# Fitting a helical minibinder to a bacterial 2Fe-2S ferredoxin domain

How do you grip a surface that mixes acidic side chains, exposed backbone and small hydrophobic patches? On this bacterial 2Fe-2S ferredoxin-type domain, the site spans cysteine-bearing loops, a glutamate-rich helix and a terminal phenylalanine. A binder has to cover the greasy parts without stranding polar groups away from water.

Target sequence: MSRLTIVSVDGAAVDLDVADGMSVMKAAVNNRVRGIVGECGGGMQCSTCHVYVDEANTIALPPISEDEEEMLEATAAPRTAHSRLSCQLRCSAATDGLLVHAPATQF

Starting binder: HFLRREIEELRREMVRTFNRDMRRMYERFMEENPDASPEAIRRLMELMRRMARVNVRLFEREVRRRLAAQ

In silico complex, binder last:
């Protein structure tokens, strides 16, 4: 189990305890967190699971793959240096305390 | 020839699943925005076109991977 915090664009924070191996996207969808959609189900055919990793983040995350890099250019909200596709972020003891922000829109 | 057929099948599946996902995205958008302006709809369509272009590039990369495995 690891703690995940998702902050929506209106500033509301949702704190989740997430099973190891579950993606940030899946945890958000399972808990009906606003602003994360994941229309393709995590298959990298869409960008609707876009999130911003908190600017103060110190958690080591996997490098952005070539496929993820390309899909991040097709997000509705602006891509920043902190952008990830949340389906590509898996929760574990190593991500305990991860904080991400939902963008203003996914469409 | 047999590889060509396999590649064509892969392409058709990618197109089918992408179109299904985009149709669901459009439906969700219209449900949440029943009075969406023409401009908002144009922005959604442009986003879908951007995603489609990315999917083509990802498909081409997958084809290269399979050819390299031959």
């Amino acid at each position: 189990m690891s703690r995940l915090t998702i902050v929506s664009v209106d500033g509301a924070a949702v704190d989740l305890d997430v099973a190891d191996g579950m993606s940030v996207m899946k945890a958000a969808v399972n808990n009906r967190v606003r602003g994360i959609v994941g229309e393709c189900g995590g298959g990298m055919q869409c960008s609707t699971c876009h999130v911003y990793v908190d600017e103060a983040n110190t958690i080591a995350l996997p490098p952005i793959s070539e496929d993820e890099e390309e899909m991040l250019e097709a997000t509705a909200a602006p891509r920043t240096a902190h952008s990830r596709l949340s389906c590509q972020l898996r929760c574990s003891a190593a991500t305990d305390g991860l904080l991400v922000h939902a963008p203003a829109t996914q469409f | 020839h047999f590889l060509r057929r396999e590649i064509e099948e892969l392409r058709r599946e990618m197109v089918r699943t992408f179109n299904r996902d985009m149709r669901r995205m459009y439906e969700r958008f219209m449900e949440e925005n029943p009075d969406a302006s023409p401009e908002a709809i144009r922005r959604l369509m442009e986003l879908m076109r951007r995603m489609a272009r990315v999917n083509v590039r990802l498909f081409e990369r997958e084809v290269r991977r399979r050819l390299a495995a031959q």

All structures and outcomes here are model predictions, untested by experiment. Each trial mutates the working design, the best binder so far, and is compared with it.

## The central loop and its flanks

Trial 1 changes N to F at position 55, in binder helix 2, and predicted binding is much weaker. N55 lies against target Q45 and hydrogen-bonds to its backbone, while F55 finds no lasting partner. A phenyl ring cannot replace that bond, which probably outweighs the contacts gained elsewhere.

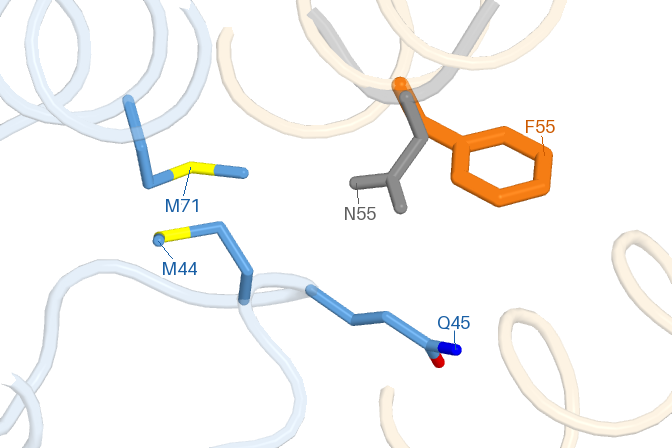
N to F at position 55 near target M44, Q45 and M71, with the old side chain gray, the new one orange and target residues blue. Dashes in these pictures mark polar contacts in a single prediction; the description keeps to bonds found in a majority of the models.

Trial 2 combines M to V at position 14 with M to R at position 25, both in helix 1. By the model, this variant is far less likely to bind, and it has no reliable placement. The original M14 makes a backbone hydrogen bond with target Q45, and M25 rests against target E39 and F107. Putting a charge into that partly nonpolar spot may be costly, but neither mutation is isolated.

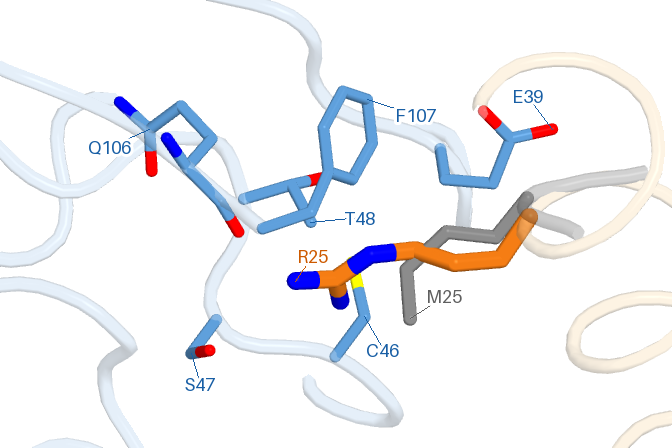
M to R at position 25, overlaid on the earlier design's pose, with target E39, T48 and F107.

## The acidic edges

In trial 3, R to Q at position 65, late in helix 2, makes the modelled interaction weaker. The salt bridge to target D67 disappears, and binder L58 loses touch with target E70. Even this peripheral charge pair seems to matter.

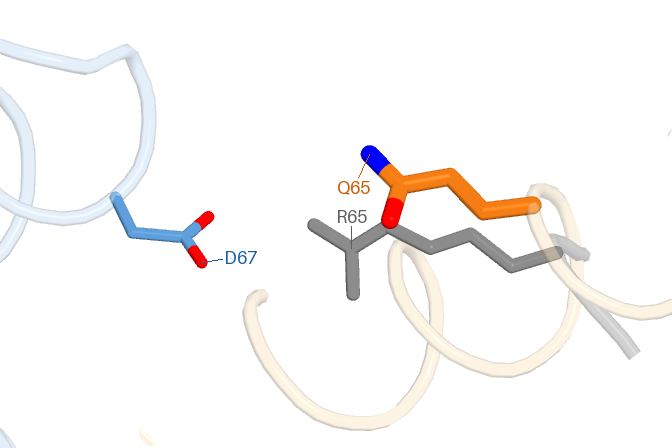
R to Q at position 65, with target D67.

Trial 4 changes R to Y at position 24, in helix 1, and predicted binding weakens. R24 pairs with the carboxylate of target E39 and hydrogen-bonds to its backbone. Tyrosine only grazes E39, so a neutral ring looks like a poor substitute.

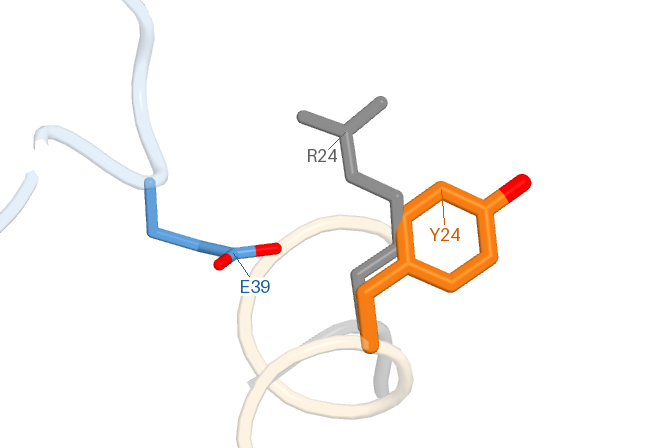
R to Y at position 24, with target E39.

## Helix 2 across the middle of the site

Trial 5 pairs L to K at position 47 with M to Y at position 51. The modelled interaction gets much weaker, with no dependable arrangement of the complex. In the working design, L47 covers target T75, A76 and F107, and M51 meets target C46. A buried lysine charge or a bulky ring could each be responsible.

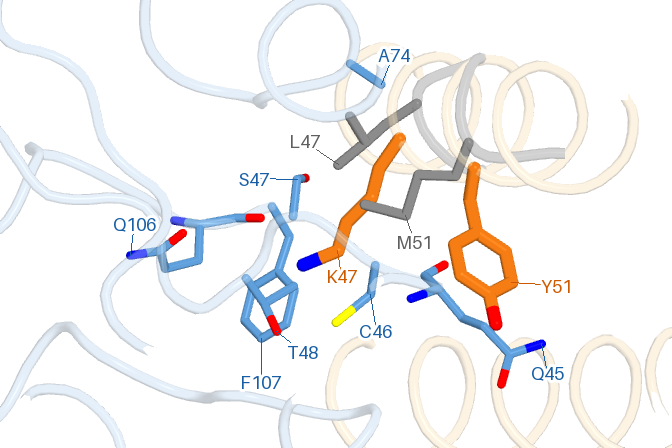
L to K at position 47 and M to Y at position 51, overlaid on the earlier pose, with target C46, A74 and F107.

With L to Y at position 47 and R to K at position 61, trial 6 is less likely to bind, by the model. Y47 adds hydrogen bonds to target S47 but gives up T75. K61 keeps the salt bridges to target E66, D67 and E70, though it no longer nestles against E66. Binder R28 also leaves target V37 and F107, so the new bonds may come at the expense of fit elsewhere.

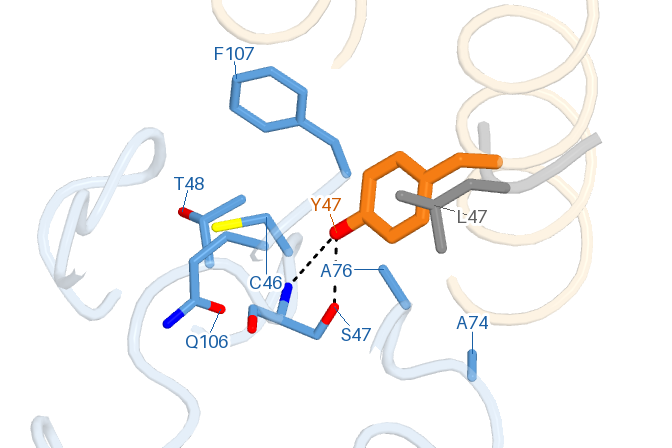
L to Y at position 47, with target S47, A76 and F107.

Trial 7 makes L to F at position 47 and V to L at position 54, and predicted binding is far weaker. The model cannot settle on a complex. Both mutations enlarge side chains already touching the target, L47 at the F107 patch and V54 at E70 and M71, so crowding is plausible.

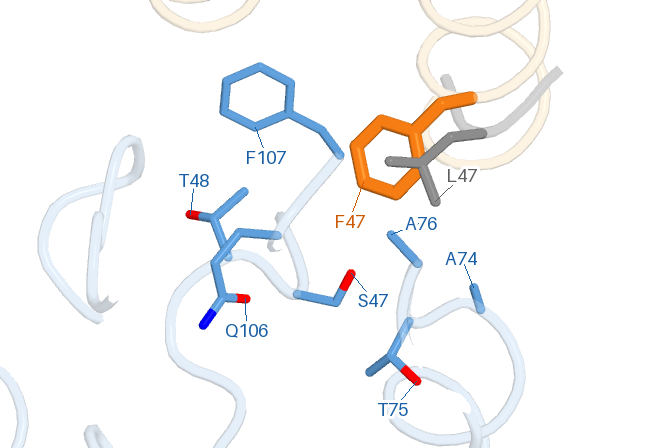
L to F at position 47, with target T75, A76 and F107.

Trial 8, N to Y at position 55 plus R to G at position 57, is also much less likely to bind in the model, which leaves its placement uncertain. It removes the groups that hydrogen-bond to target Q45 and form a salt bridge with target E70. Glycine also tends to destabilize helices, although trial 1 suggests a ring at 55 could be damaging enough.

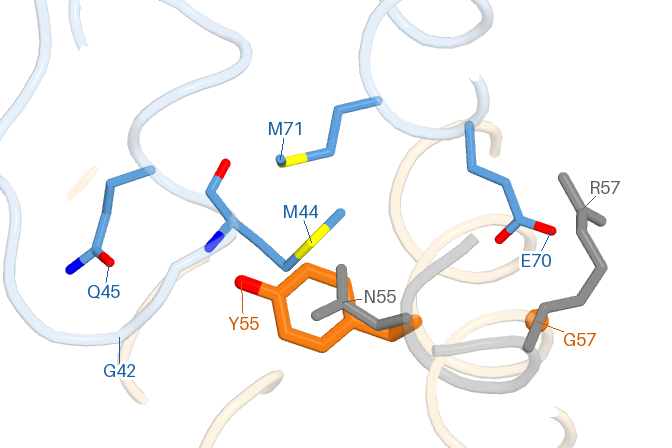
N to Y at position 55 and R to G at position 57, with target Q45 and E70.

## Around target E39 and F107

Trial 9 changes R to M at position 28, in helix 1, and M to Y at position 51. Predicted binding is weaker. Y51 fits, keeping target C46, reaching M71 and A74, and hydrogen-bonding to S47. M28 retains target V37 but loses F107 and the E39 salt bridge, which may cancel any benefit.

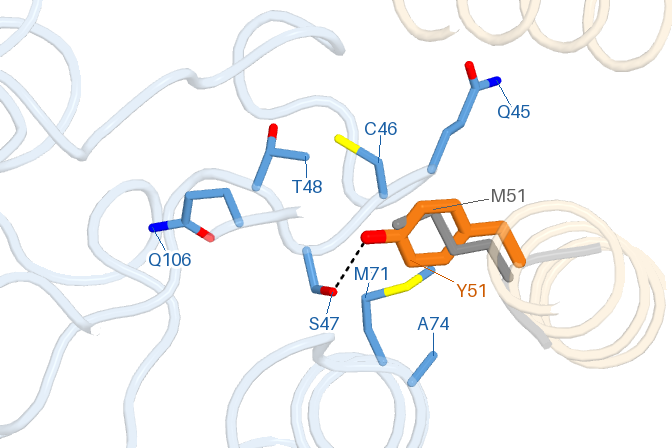
M to Y at position 51, with target C46, S47, M71 and A74.

In trial 10, R to F at position 24 and E to R at position 32, both in helix 1, weaken the modelled interaction. Like tyrosine, F24 hardly reaches target E39. Binder position 32 stays marginal to target F107 with either charge, and binder R28 loses target V37. Losing R24 is the likelier cause, given trial 4.

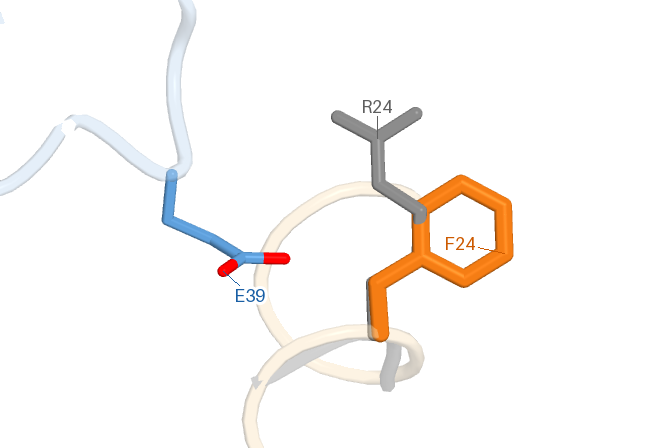
R to F at position 24, with target E39.

Trial 11 brings R to Y at position 28 and L to I at position 47, and the model finds it less likely to bind. Y28 preserves the contacts with target V37 and F107 but cannot form the E39 salt bridge. I47 holds target A76 and F107 while dropping T75. Either loss could matter.

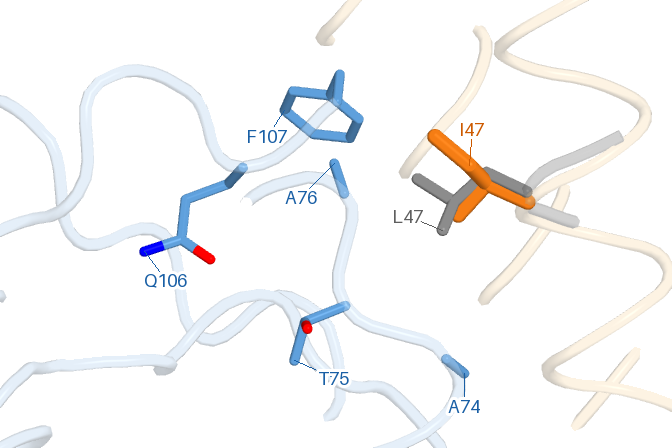
L to I at position 47, with target T75, A76 and F107.

For trial 12, R to Q at position 28 and L to A at position 58, predicted binding is much weaker, and no trustworthy complex emerges. Glutamine lacks the charge that pairs with target E39, and alanine is probably too short to cover target D67 and E70 as leucine does.

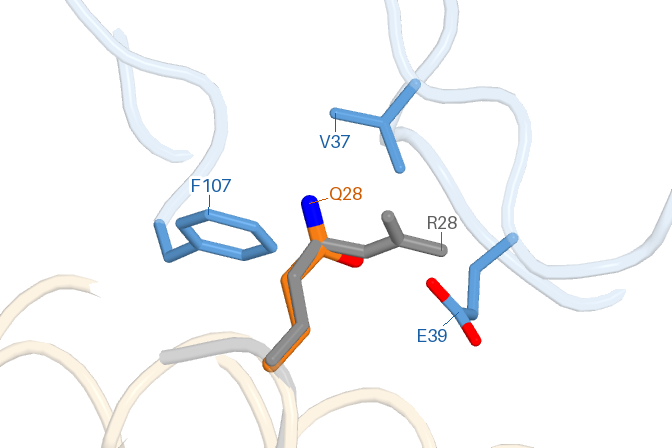
R to Q at position 28, overlaid on the earlier pose, with target V37, E39 and F107.

## Along the target helix

Trial 13 makes M to R at position 14 and V to A at position 54, and the modelled interaction gets stronger. Both are carried forward. R14 only brushes target Q45, losing the backbone hydrogen bond, while A54 still meets target E70 and M71. Binder F18 now reaches target Q45, and binder L58 reaches target M44. A smaller residue at 54 may let the helices sit closer, consistent with trial 7, though the credit cannot be divided.

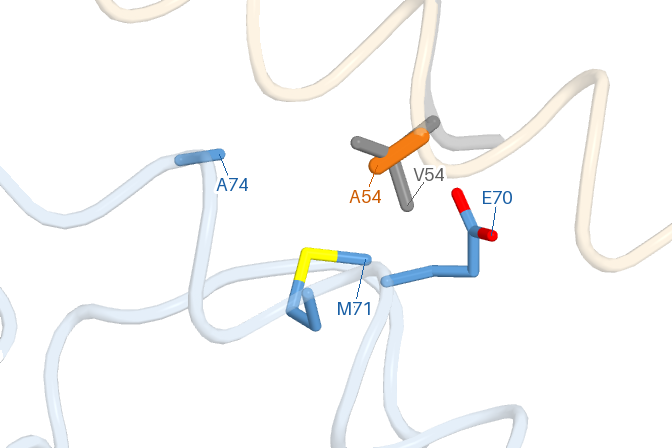
V to A at position 54, with target E70, M71 and A74.

Trial 14 changes L to I at position 58, in helix 2. Predicted binding is stronger, so I58 joins the working design. It keeps target D67 and E70 but lets go of M44, while binder M51 gains target M71. A subtle improvement in fit is possible, but the contacts do not clearly explain the result.

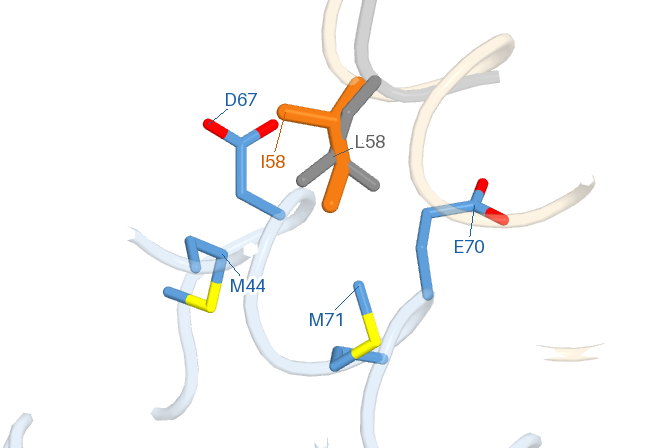
L to I at position 58, with target M44, D67, E70 and M71.

## Beside the target cysteines

Trial 15 combines T to Q at position 17, in helix 1, with M to L at position 51, and is far less likely to bind, by the model. Q17 preserves the hydrogen bond to target Q45, although binder F18 loses that residue. L51 keeps target C46 but trades S47 and M71 for A74. Branched leucine may fit this space less well than flexible methionine.

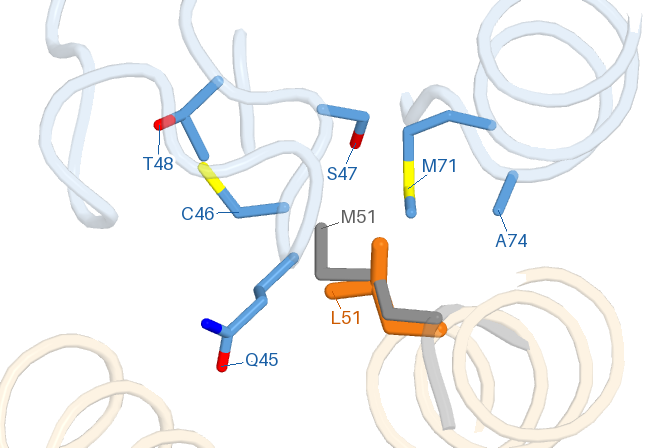
M to L at position 51, with target C46, S47, M71 and A74.

In trial 16, R to V at position 28 and M to S at position 51 make the modelled interaction much weaker. V28 keeps only target F107, losing V37 and the E39 salt bridge. S51 leaves target C46 and merely skims Q45, M71 and A74. Both side chains seem too short.

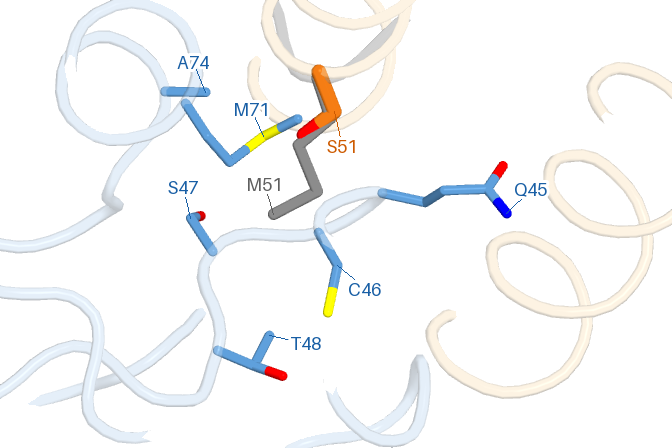
M to S at position 51, with target Q45, C46, M71 and A74.

Trial 17 changes D to T at position 21 and M to L at position 25, both in helix 1. Predicted binding is stronger, and both are kept. T21 meets target E39 and C40 as aspartate does, but without a negative charge beside E39. L25 retains target E39 and F107 and adds T48, while binder R14 gains a backbone hydrogen bond with target Q45. Less repulsion and a snugger fit could both contribute.

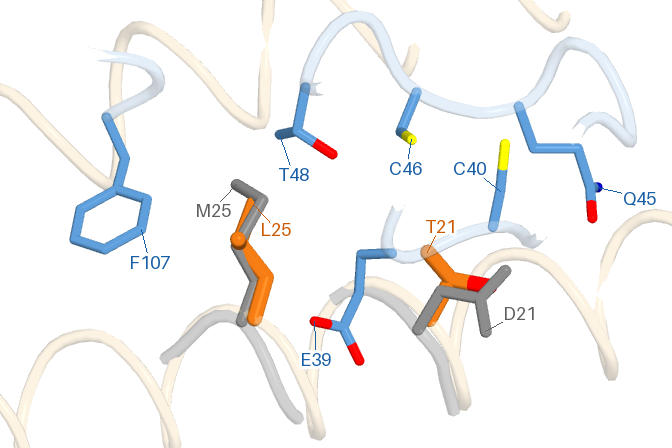
D to T at position 21 and M to L at position 25, with target E39, C40, T48 and F107.

## The whole interface

The best design carries R14, T21, L25, A54 and I58. Its modelled interface is confident, and predicted binding is much stronger than at the start.

Final binder: HFLRREIEELRRERVRTFNRTMRRLYERFMEENPDASPEAIRRLMELMRRMARANVRIFEREVRRRLAAQ

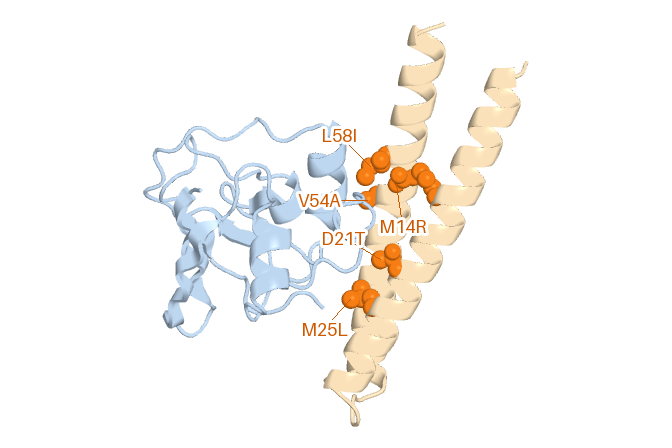
The final complex, with the target pale blue, the binder pale orange and side chains that differ from the start as orange spheres.

The predictions favor an aliphatic middle on the binder: L25 and L47 against target F107, M51 against target C46 and M71, and small A54 with I58 along the target helix. Binder N55 and T17 supply hydrogen bonds to target Q45, and neutral T21 suits the spot beside target E39.

Around that middle, they favor arginines facing the target's acids: R24 and R28 at E39, and R57, R61 and R65 along E66, D67 and E70. In the final model, R24 and R57 make contact without salt bridges.

Avoid rings at binder positions 24 and 55, and keep the charge at 65. With less certainty, since these mutations come in pairs, the predictions also argue against replacing R28, L47 or M51, adding charge at 25, enlarging 54 or shrinking 58.